The starting design is a 63-residue minibinder that lays its second and third helices against an Activator of Hsp90 ATPase 1 family protein from Hyphomicrobiales, covering a helical surface and the loops beside it. All structures and binding changes described here are computational predictions, and none is an experimental observation.

Target sequence: MSDERQKTPPVGPNIGHSVSALVEAPAERVFAFLSDGKALGRWALGSFGTRRDAETGLYRGRSLFDGSEGFLRIDARSDLMLIDYHIGSPDTLQPRISARVVPHTVCGLPEGTCYATLTAWRGAGMDDARWQRLCATHEAEIWLIKAQIETEAKMRPAP

Starting binder sequence: RREPTTPRARRNWRDLRRMPKRVQDYVKAAADYLGEEARSDEERDEIFNFLMDQFSPVLDLMQ

The predicted pose of the binder on its target:
């Protein structure tokens, strides 16, 4: 049985990761996109093709890296423009990944733009290789989020 | 690592080089990891093409 009580470093990039993009779309549109479980299935490479599971009411997707399936609940707080993604199994969902939208007025950005940020926190049992892959995945996903939102009229009209 | 064997995969390889560095890094790593269980070069190309399909909006953005 592997030793899962590996020491957690007190500070640094080995326990948390954030990546941001300038999105050329209004904050409200970006927030809605990040809150939409159907859209998540197109950009979340760790929960690809996610769909609503009728029995649990949760979203269910598949990792493109190892094919593992997992469950997800989206907890969107519009007053904070914050989305917590609770991931795991139906009985043990944890909000280890979050998205935040920063409206244009906060950082002096032009109207019609905003910042979007993905943040993740490393689970205690996650080895370095899995953590590095998660971080690399988010670095790619933030581009995909930006691109899908900004080109949506050409690819997929807004509902 | 391995060279693409189909016209579609060759085209996608060229397109990948036009993408942001972090996207290139991800696609190469994912293709290598998933491709280790591929049973043929054709299946390896199919995995790569599938990954590239997911990133087509990024390519459009780079235009």
């Amino acid at each position: 049985m592997s030793d899962e009580r590996q020491k957690t470093p007190p500070v640094g990039p080995n326990i948390g990761h954030s990546v941001s993009a300038l999105v050329e779309a209004p904050a409200e549109r970006v927030f809605a996109f990040l809150s939409d479980g159907k859209a998540l299935g197109r950009w979340a490479l760790g929960s690809f093709g996610t769909r609503r599971d009728a029995e649990t009411g949760l979203y269910r997707g598949r990792s493109l890296f190892d094919g593992s399936e997992g469950f997800l609940r989206i907890d969107a707080r519009s007053d904070l423009m914050l989305i917590d993604y609770h991931i795991g199994s139906p009985d043990t969902l944890q909000p280890r990944i979050s998205a935040r939208v920063v409206p244009h007025t906060v950082c002096g950005l032009p109207e019609g733009t905003c910042y979007a940020t993905l943040t993740a926190w490393r689970g205690a049992g996650m080895d370095d290789a899995r953590w590095q892959r998660l971080c690399a995945t988010h670095e790619a996903e933030i581009w995909l989020i930006k691109a899908q939102i900004e080109t949506e009229a050409k690819m997929r009209p807004a509902p | 690592r391995r060279e693409p064997t189909t016209p579609r995969a060759r085209r996608n390889w060229r397109d990948l080089r036009r993408m942001p560095k972090r996207v290139q890094d991800y696609v190469k790593a994912a293709a290598d990891y998933l491709g280790e269980e591929a049973r043929s070069d054709e299946e390896r190309d199919e995995i790569f093409n599938f990954l590239m399909d997911q990133f087509s909006p990024v390519l459009d953005l780079m235009q």

On binder helix 2, R22 meets target E139, V23 meets target W143, and Y26 lies against target L45, T137 and A140. Binder A30, Y33 and L34 gather around target F65, while P20, in the loop before this helix, rests on target W143. On binder helix 3, F50 and Q54 face target F48, and F55 lies against target L45, A140 and L144. Binder P57, V58 and L61 follow the target's helical stretch from W143 to E150. Each mutant carries one binder edit and is compared with the parent sequence, meaning the best design up to that point.

When Q54→M is applied, the model predicts that binding should strengthen. The glutamine touches only target F48, whereas methionine also reaches target L45 and L64. These loop residues form a hydrophobic patch, which probably suits a nonpolar side chain better than an amide that needs hydrogen-bond partners. M54 is carried into the parent sequence.

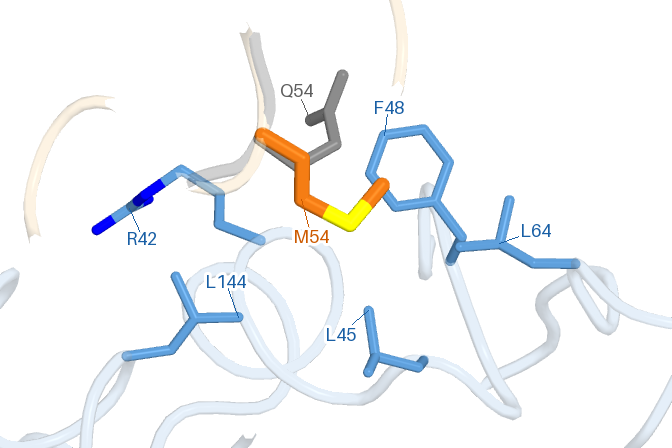
Binder edit Q54→M, with the old side chain in gray, the new one in orange, and target R42, L45, F48, L64 and L144 in blue. In every panel, a dashed line is a polar contact in that particular model; the text counts only contacts that most of the models share.

There is reason to expect that F50→V makes binding weaker. In the parent sequence, F50 leans on target F48. Valine makes no lasting contact with the target, and binder M54 also loses touch with target L45. The smaller side chain seems too short to span the gap from helix 3, and F50 is retained.

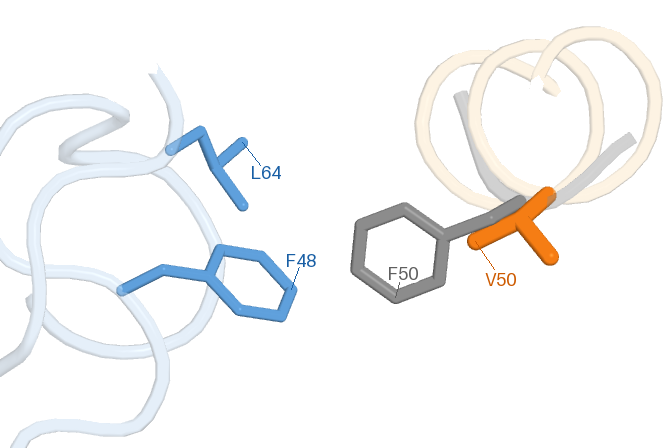
Binder edit F50→V beside target F48 and L64.

As for P20→L, the mutant is predicted to bind far worse. The loop proline sits against target W143, but with leucine the model cannot place the binder reliably. Proline rings pack well on aromatic faces and also restrict the backbone, so either property may be what leucine lacks. The edit is dropped.

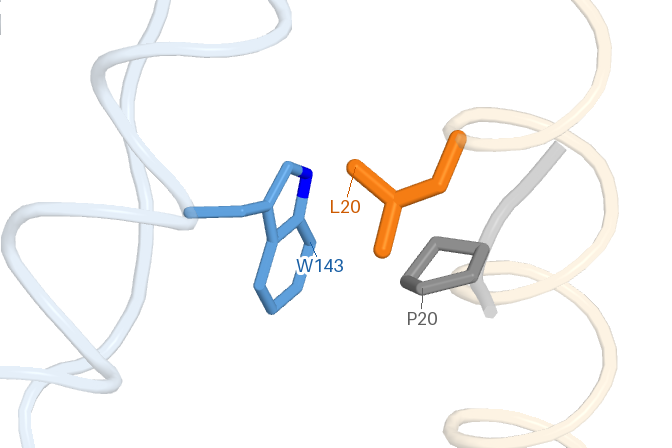
Binder edit P20→L beside target W143.

Following M54→R, the modelled complex shows severely impaired binding. Methionine nestles among target L45, F48 and L64, whereas the arginine mutant has no dependable bound arrangement. A likely cause is the cost of taking a charged group out of water and pressing it against hydrophobic side chains. The parent sequence is unchanged.

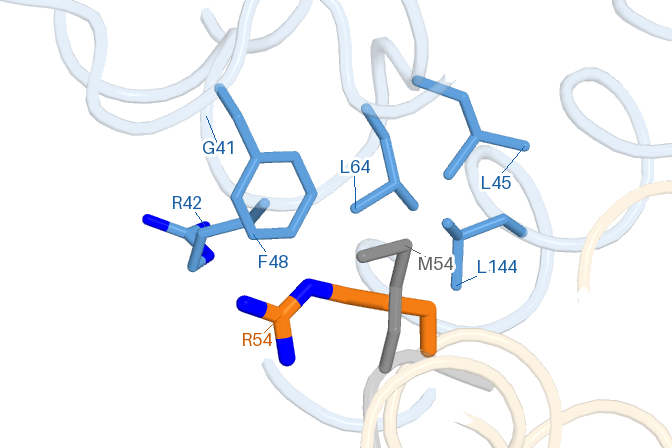
Binder edit M54→R among target R42, L45, F48, L64 and L144.

Introduced into the parent sequence, F55→L produces a large loss in predicted binding. Phenylalanine bridges target L45, in a loop, and the helical target residues A140 and L144, but leucine keeps only L45. The binder shifts, so that Y33 leaves target F65 and both P57 and V58 leave target A147. The broad ring appears to help seat the whole interface, and F55 stays.

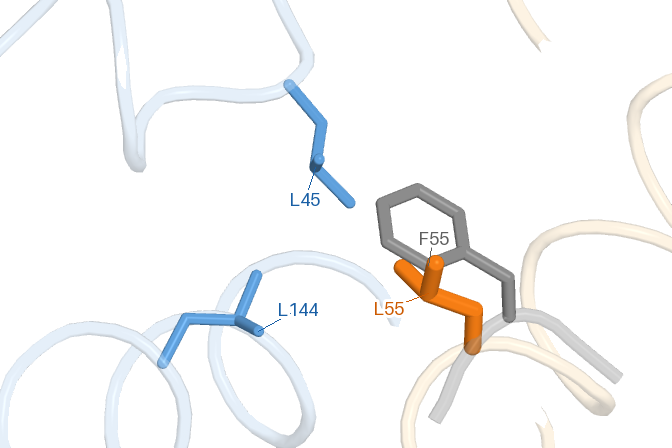
Binder edit F55→L near target L45 and L144, with the parent binder superimposed on the mutant's pose.

The prediction for F55→I is a major setback. Isoleucine likewise holds target L45 while giving up target A140 and L144, and the binder adopts a different pose. Taken with the leucine mutant, this suggests that hydrophobicity alone is insufficient here and that the size or flat shape of phenylalanine matters. The edit is not kept.

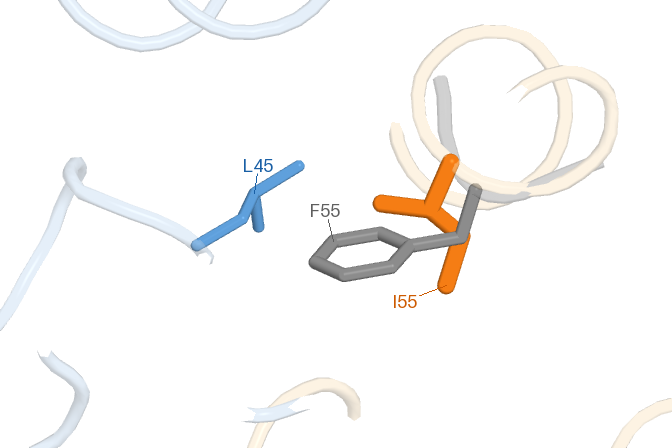
Binder edit F55→I near target L45, with the parent binder superimposed on the mutant's pose.

When F50→N is applied, binding is expected to weaken. Asparagine gives up the contact with target F48 and finds no stable replacement. A salt bridge appears between binder R22 and target E139, but it evidently does not compensate. Since a short polar residue and a short nonpolar one both fall behind, the reach of the ring probably counts, and F50 remains.

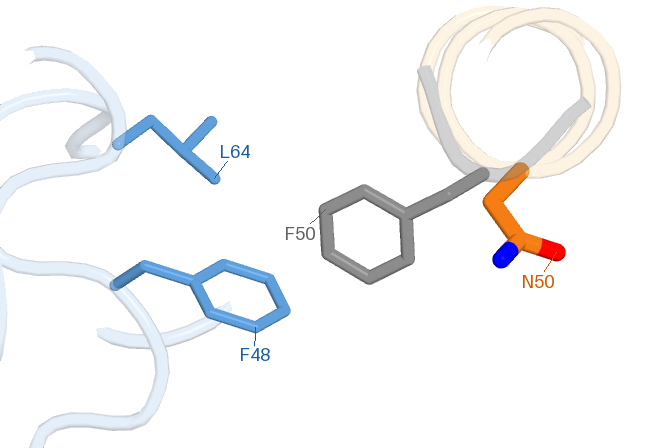
Binder edit F50→N beside target F48 and L64.

There is reason to expect that Y33→R makes binding much weaker. The tyrosine on helix 2 lies against target F65. In the mutant the binder docks differently, with arginine touching target A136 and forming a salt bridge with target E139. The new charge pair seems a poor exchange for aromatic packing and the original arrangement, so Y33 is kept.

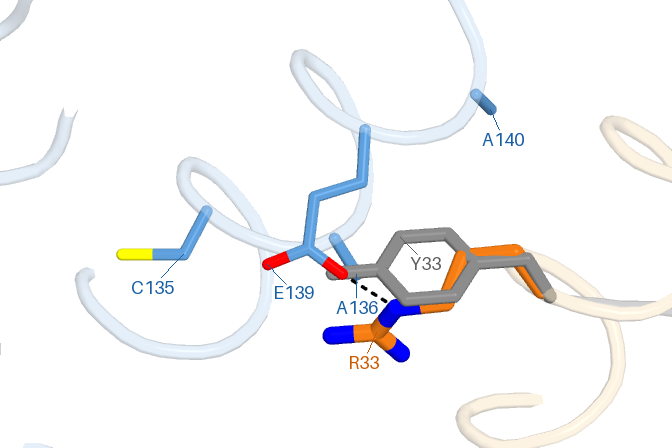
Binder edit Y33→R near target C135, A136, E139 and A140, with the parent binder superimposed on the mutant's pose.

As for Q63→Y, the mutant ends up binding far worse in the model. This is the binder's C-terminal residue, and neither glutamine nor tyrosine engages the target consistently. The contacts do not explain the loss, and the edit is set aside.

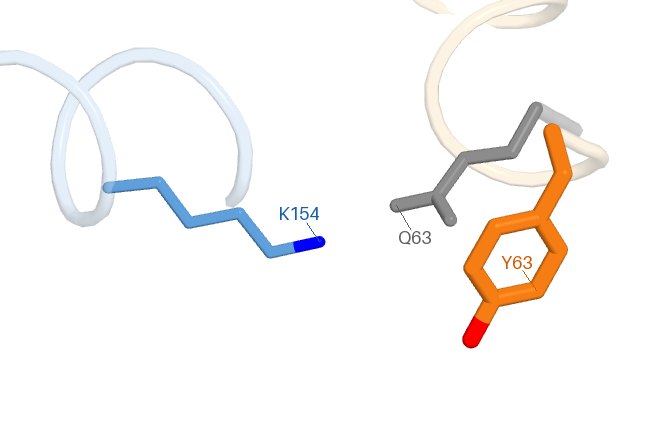
Binder edit Q63→Y with target K154.

Following Y26→F, the complex shows essentially unchanged predicted binding. Both rings lie against target L45, F65, T137 and A140, and the mutant adds the salt bridge from binder R22 to target E139. The tyrosine hydroxyl thus appears dispensable. With no clear gain, the parent sequence keeps Y26.

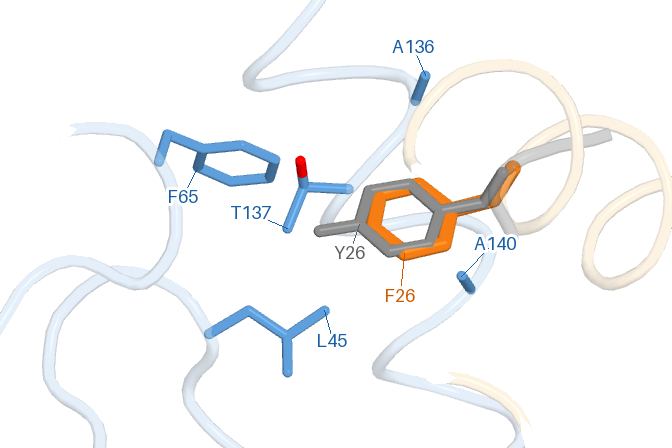
Binder edit Y26→F among target L45, F65, A136, T137 and A140.

Introduced into the parent sequence, P20→F produces a large computed loss in binding. Where proline rests on target W143, phenylalanine leaves the binder without a trustworthy placement. An aromatic side chain does not stand in for proline any more than leucine does, which points to a need for its compact shape or backbone constraint. P20 is retained.

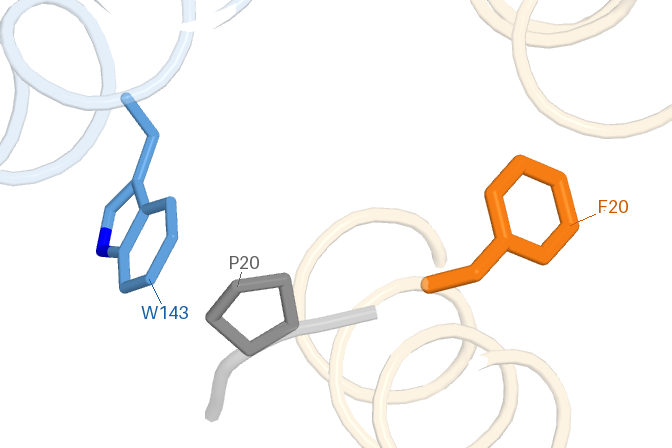
Binder edit P20→F beside target W143, with the mutant superimposed on the parent's pose.

The prediction for P57→I is a neutral change. In the parent sequence this helix 3 proline touches target A147 and Q148, and isoleucine keeps both while extending to target T151. Binder R22 gains its salt bridge with target E139, but binder V58 loses target A147. These changes may offset one another, and the edit is not carried forward.

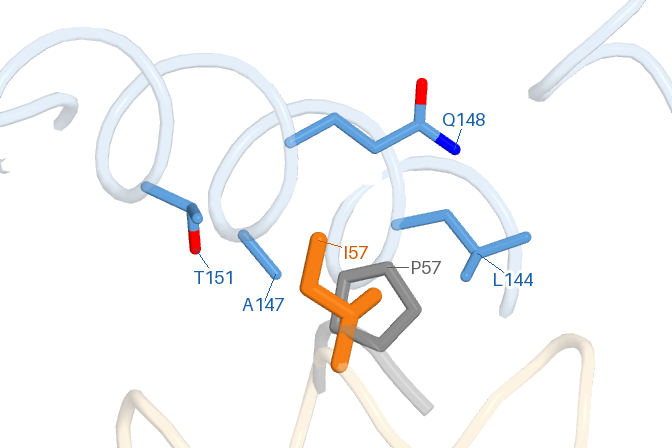
Binder edit P57→I beside target L144, A147, Q148 and T151.

When R22→Y is applied, binding is predicted to weaken sharply. Tyrosine lies against target E139 as arginine does, while binder Y33 gains target D66 and binder L34 gains target L64. These contacts offer no explanation for the decline, and they show that a wider footprint need not mean a better design. The edit is discarded.

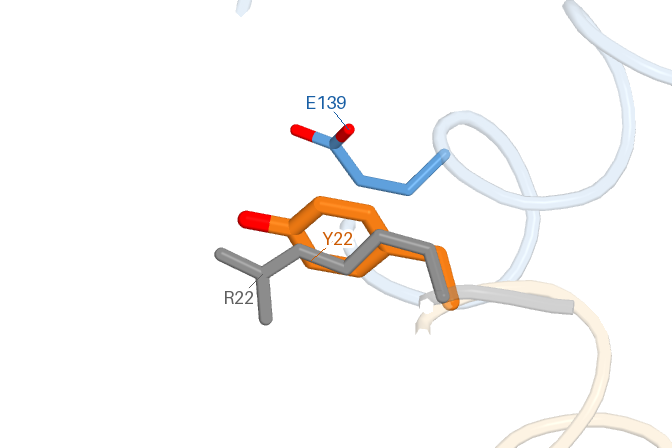
Binder edit R22→Y beside target E139.

There is reason to expect that Q63→R makes binding neither stronger nor weaker. Arginine, like glutamine, finds no persistent partner on the target, and binder L61 loses touch with target W143 at no evident net cost. The terminus tolerates this charged residue although it does not tolerate tyrosine, for reasons the contacts leave open. Q63 stays.

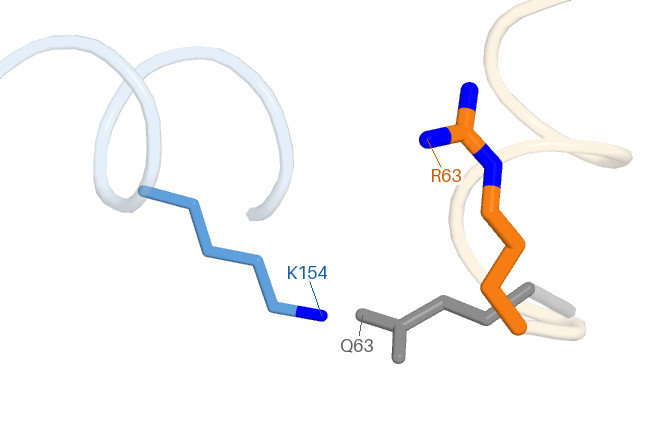
Binder edit Q63→R with target K154.

As for P57→L, the mutant is expected to bind far worse. Proline meets target A147 and Q148, but the leucine mutant yields no convincing docked structure. Because isoleucine is tolerated, neither the removal of proline nor added bulk alone accounts for this. The position of the side-chain branch may matter, though there are no reliable contacts to confirm it. P57 is kept.

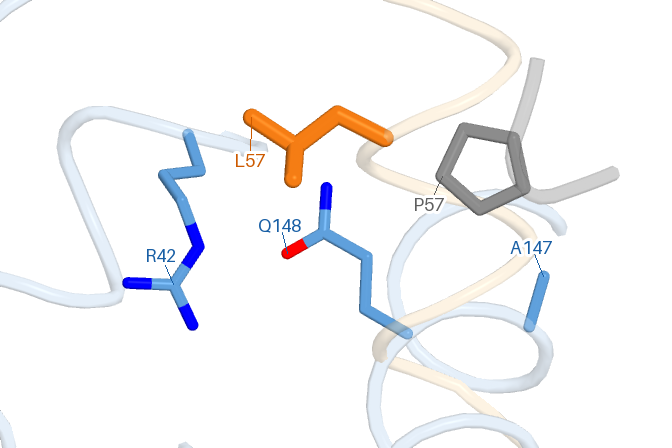
Binder edit P57→L near target R42, A147 and Q148, with the mutant superimposed on the parent's pose.

Following R22→P, the modelled complex shows improved binding. Proline preserves the contact with target E139, while binder V23 gains target A140 and binder Y33 gains target D66. Position 22 lies at the start of helix 2, where proline is generally well accommodated, so it may steady the helix in a way that arginine and tyrosine cannot. P22 joins M54 in the parent sequence.

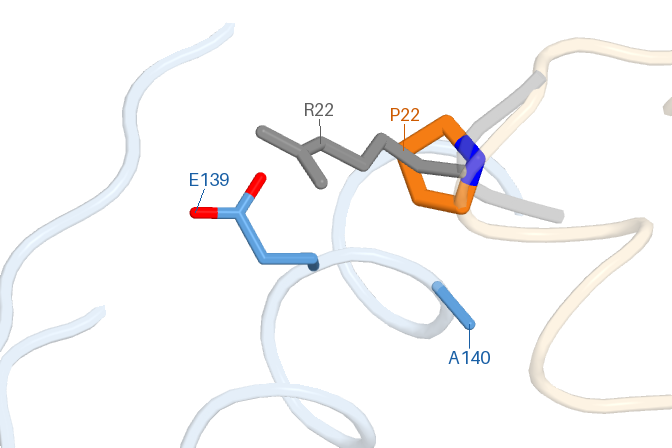
Binder edit R22→P beside target E139 and A140.

Introduced into this parent sequence, Y26→Q produces no net change in predicted binding. Tyrosine touches target L45, T137 and A140. Glutamine trades target L45 for F65 and A136, keeps the others, and forms a hydrogen bond to target T137. Elsewhere in the binder, Y33 gains target G67, but F55, P57 and L61 lose target A140, Q148 and E150, respectively. The new interactions may roughly balance the lost packing, and Y26 remains.

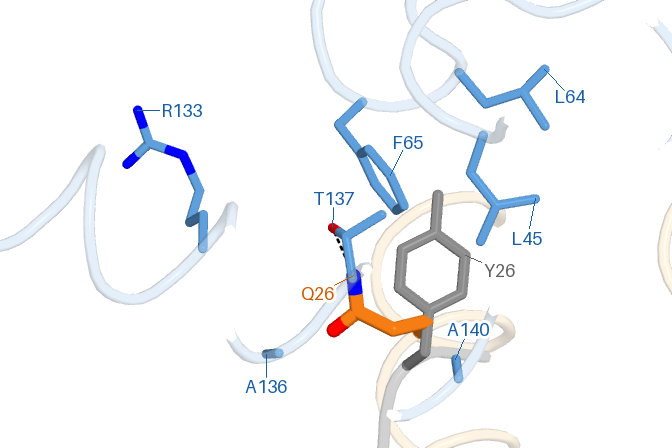
Binder edit Y26→Q among target L45, F65, A136, T137 and A140.

The prediction for M54→V is an improvement. In the current parent sequence methionine touches target F48 and L64, and valine does the same, while binder F50 moves from target F48 to L64. The contacts alone do not explain the gain. One possibility is that valine covers the hydrophobic patch with less flexibility to give up on binding. V54 is carried forward.

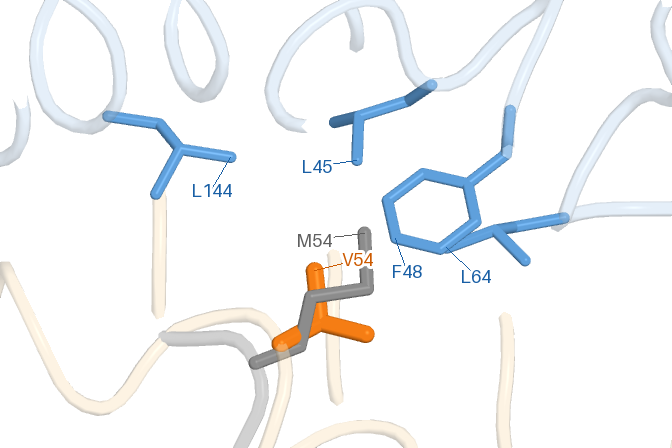
Binder edit M54→V among target L45, F48, L64 and L144.

The best design overall differs from the start by R22→P and Q54→V. It is predicted to bind far better than the starting design, and its interface is modelled with confidence.

Final binder sequence: RREPTTPRARRNWRDLRRMPKPVQDYVKAAADYLGEEARSDEERDEIFNFLMDVFSPVLDLMQ

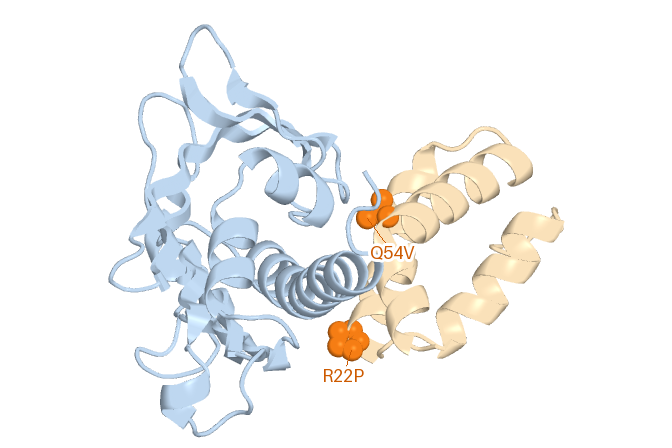
The whole final complex, with the target in pale blue, the binder in pale orange, and the side chains changed by R22→P and Q54→V as orange spheres.

For this target, the predictions favor a largely nonpolar face spanning the target's loop residues L45, F48, L64 and F65 and its helical surface around A140, W143 and L144. On the binder, they favor proline at 20 against target W143, tyrosine at 33 against target F65, and phenylalanine at 50 and especially 55, where the smaller replacements lose contact. Position 54 does best with a nonpolar side chain, valine ahead of methionine, and position 22 with proline, even though it cannot form a salt bridge to target E139. Position 26 is more permissive, accepting tyrosine, phenylalanine or glutamine, and position 57 accepts proline or isoleucine. Binder V23, A29, A30, L34, V58 and L61 complete the modelled interface, but their preferences are untested. The predictions argue against arginine at 33 or 54, leucine or phenylalanine at 20, tyrosine at 22 or 63, and leucine at 57. They also caution against treating hydrophobic residues of similar size as interchangeable.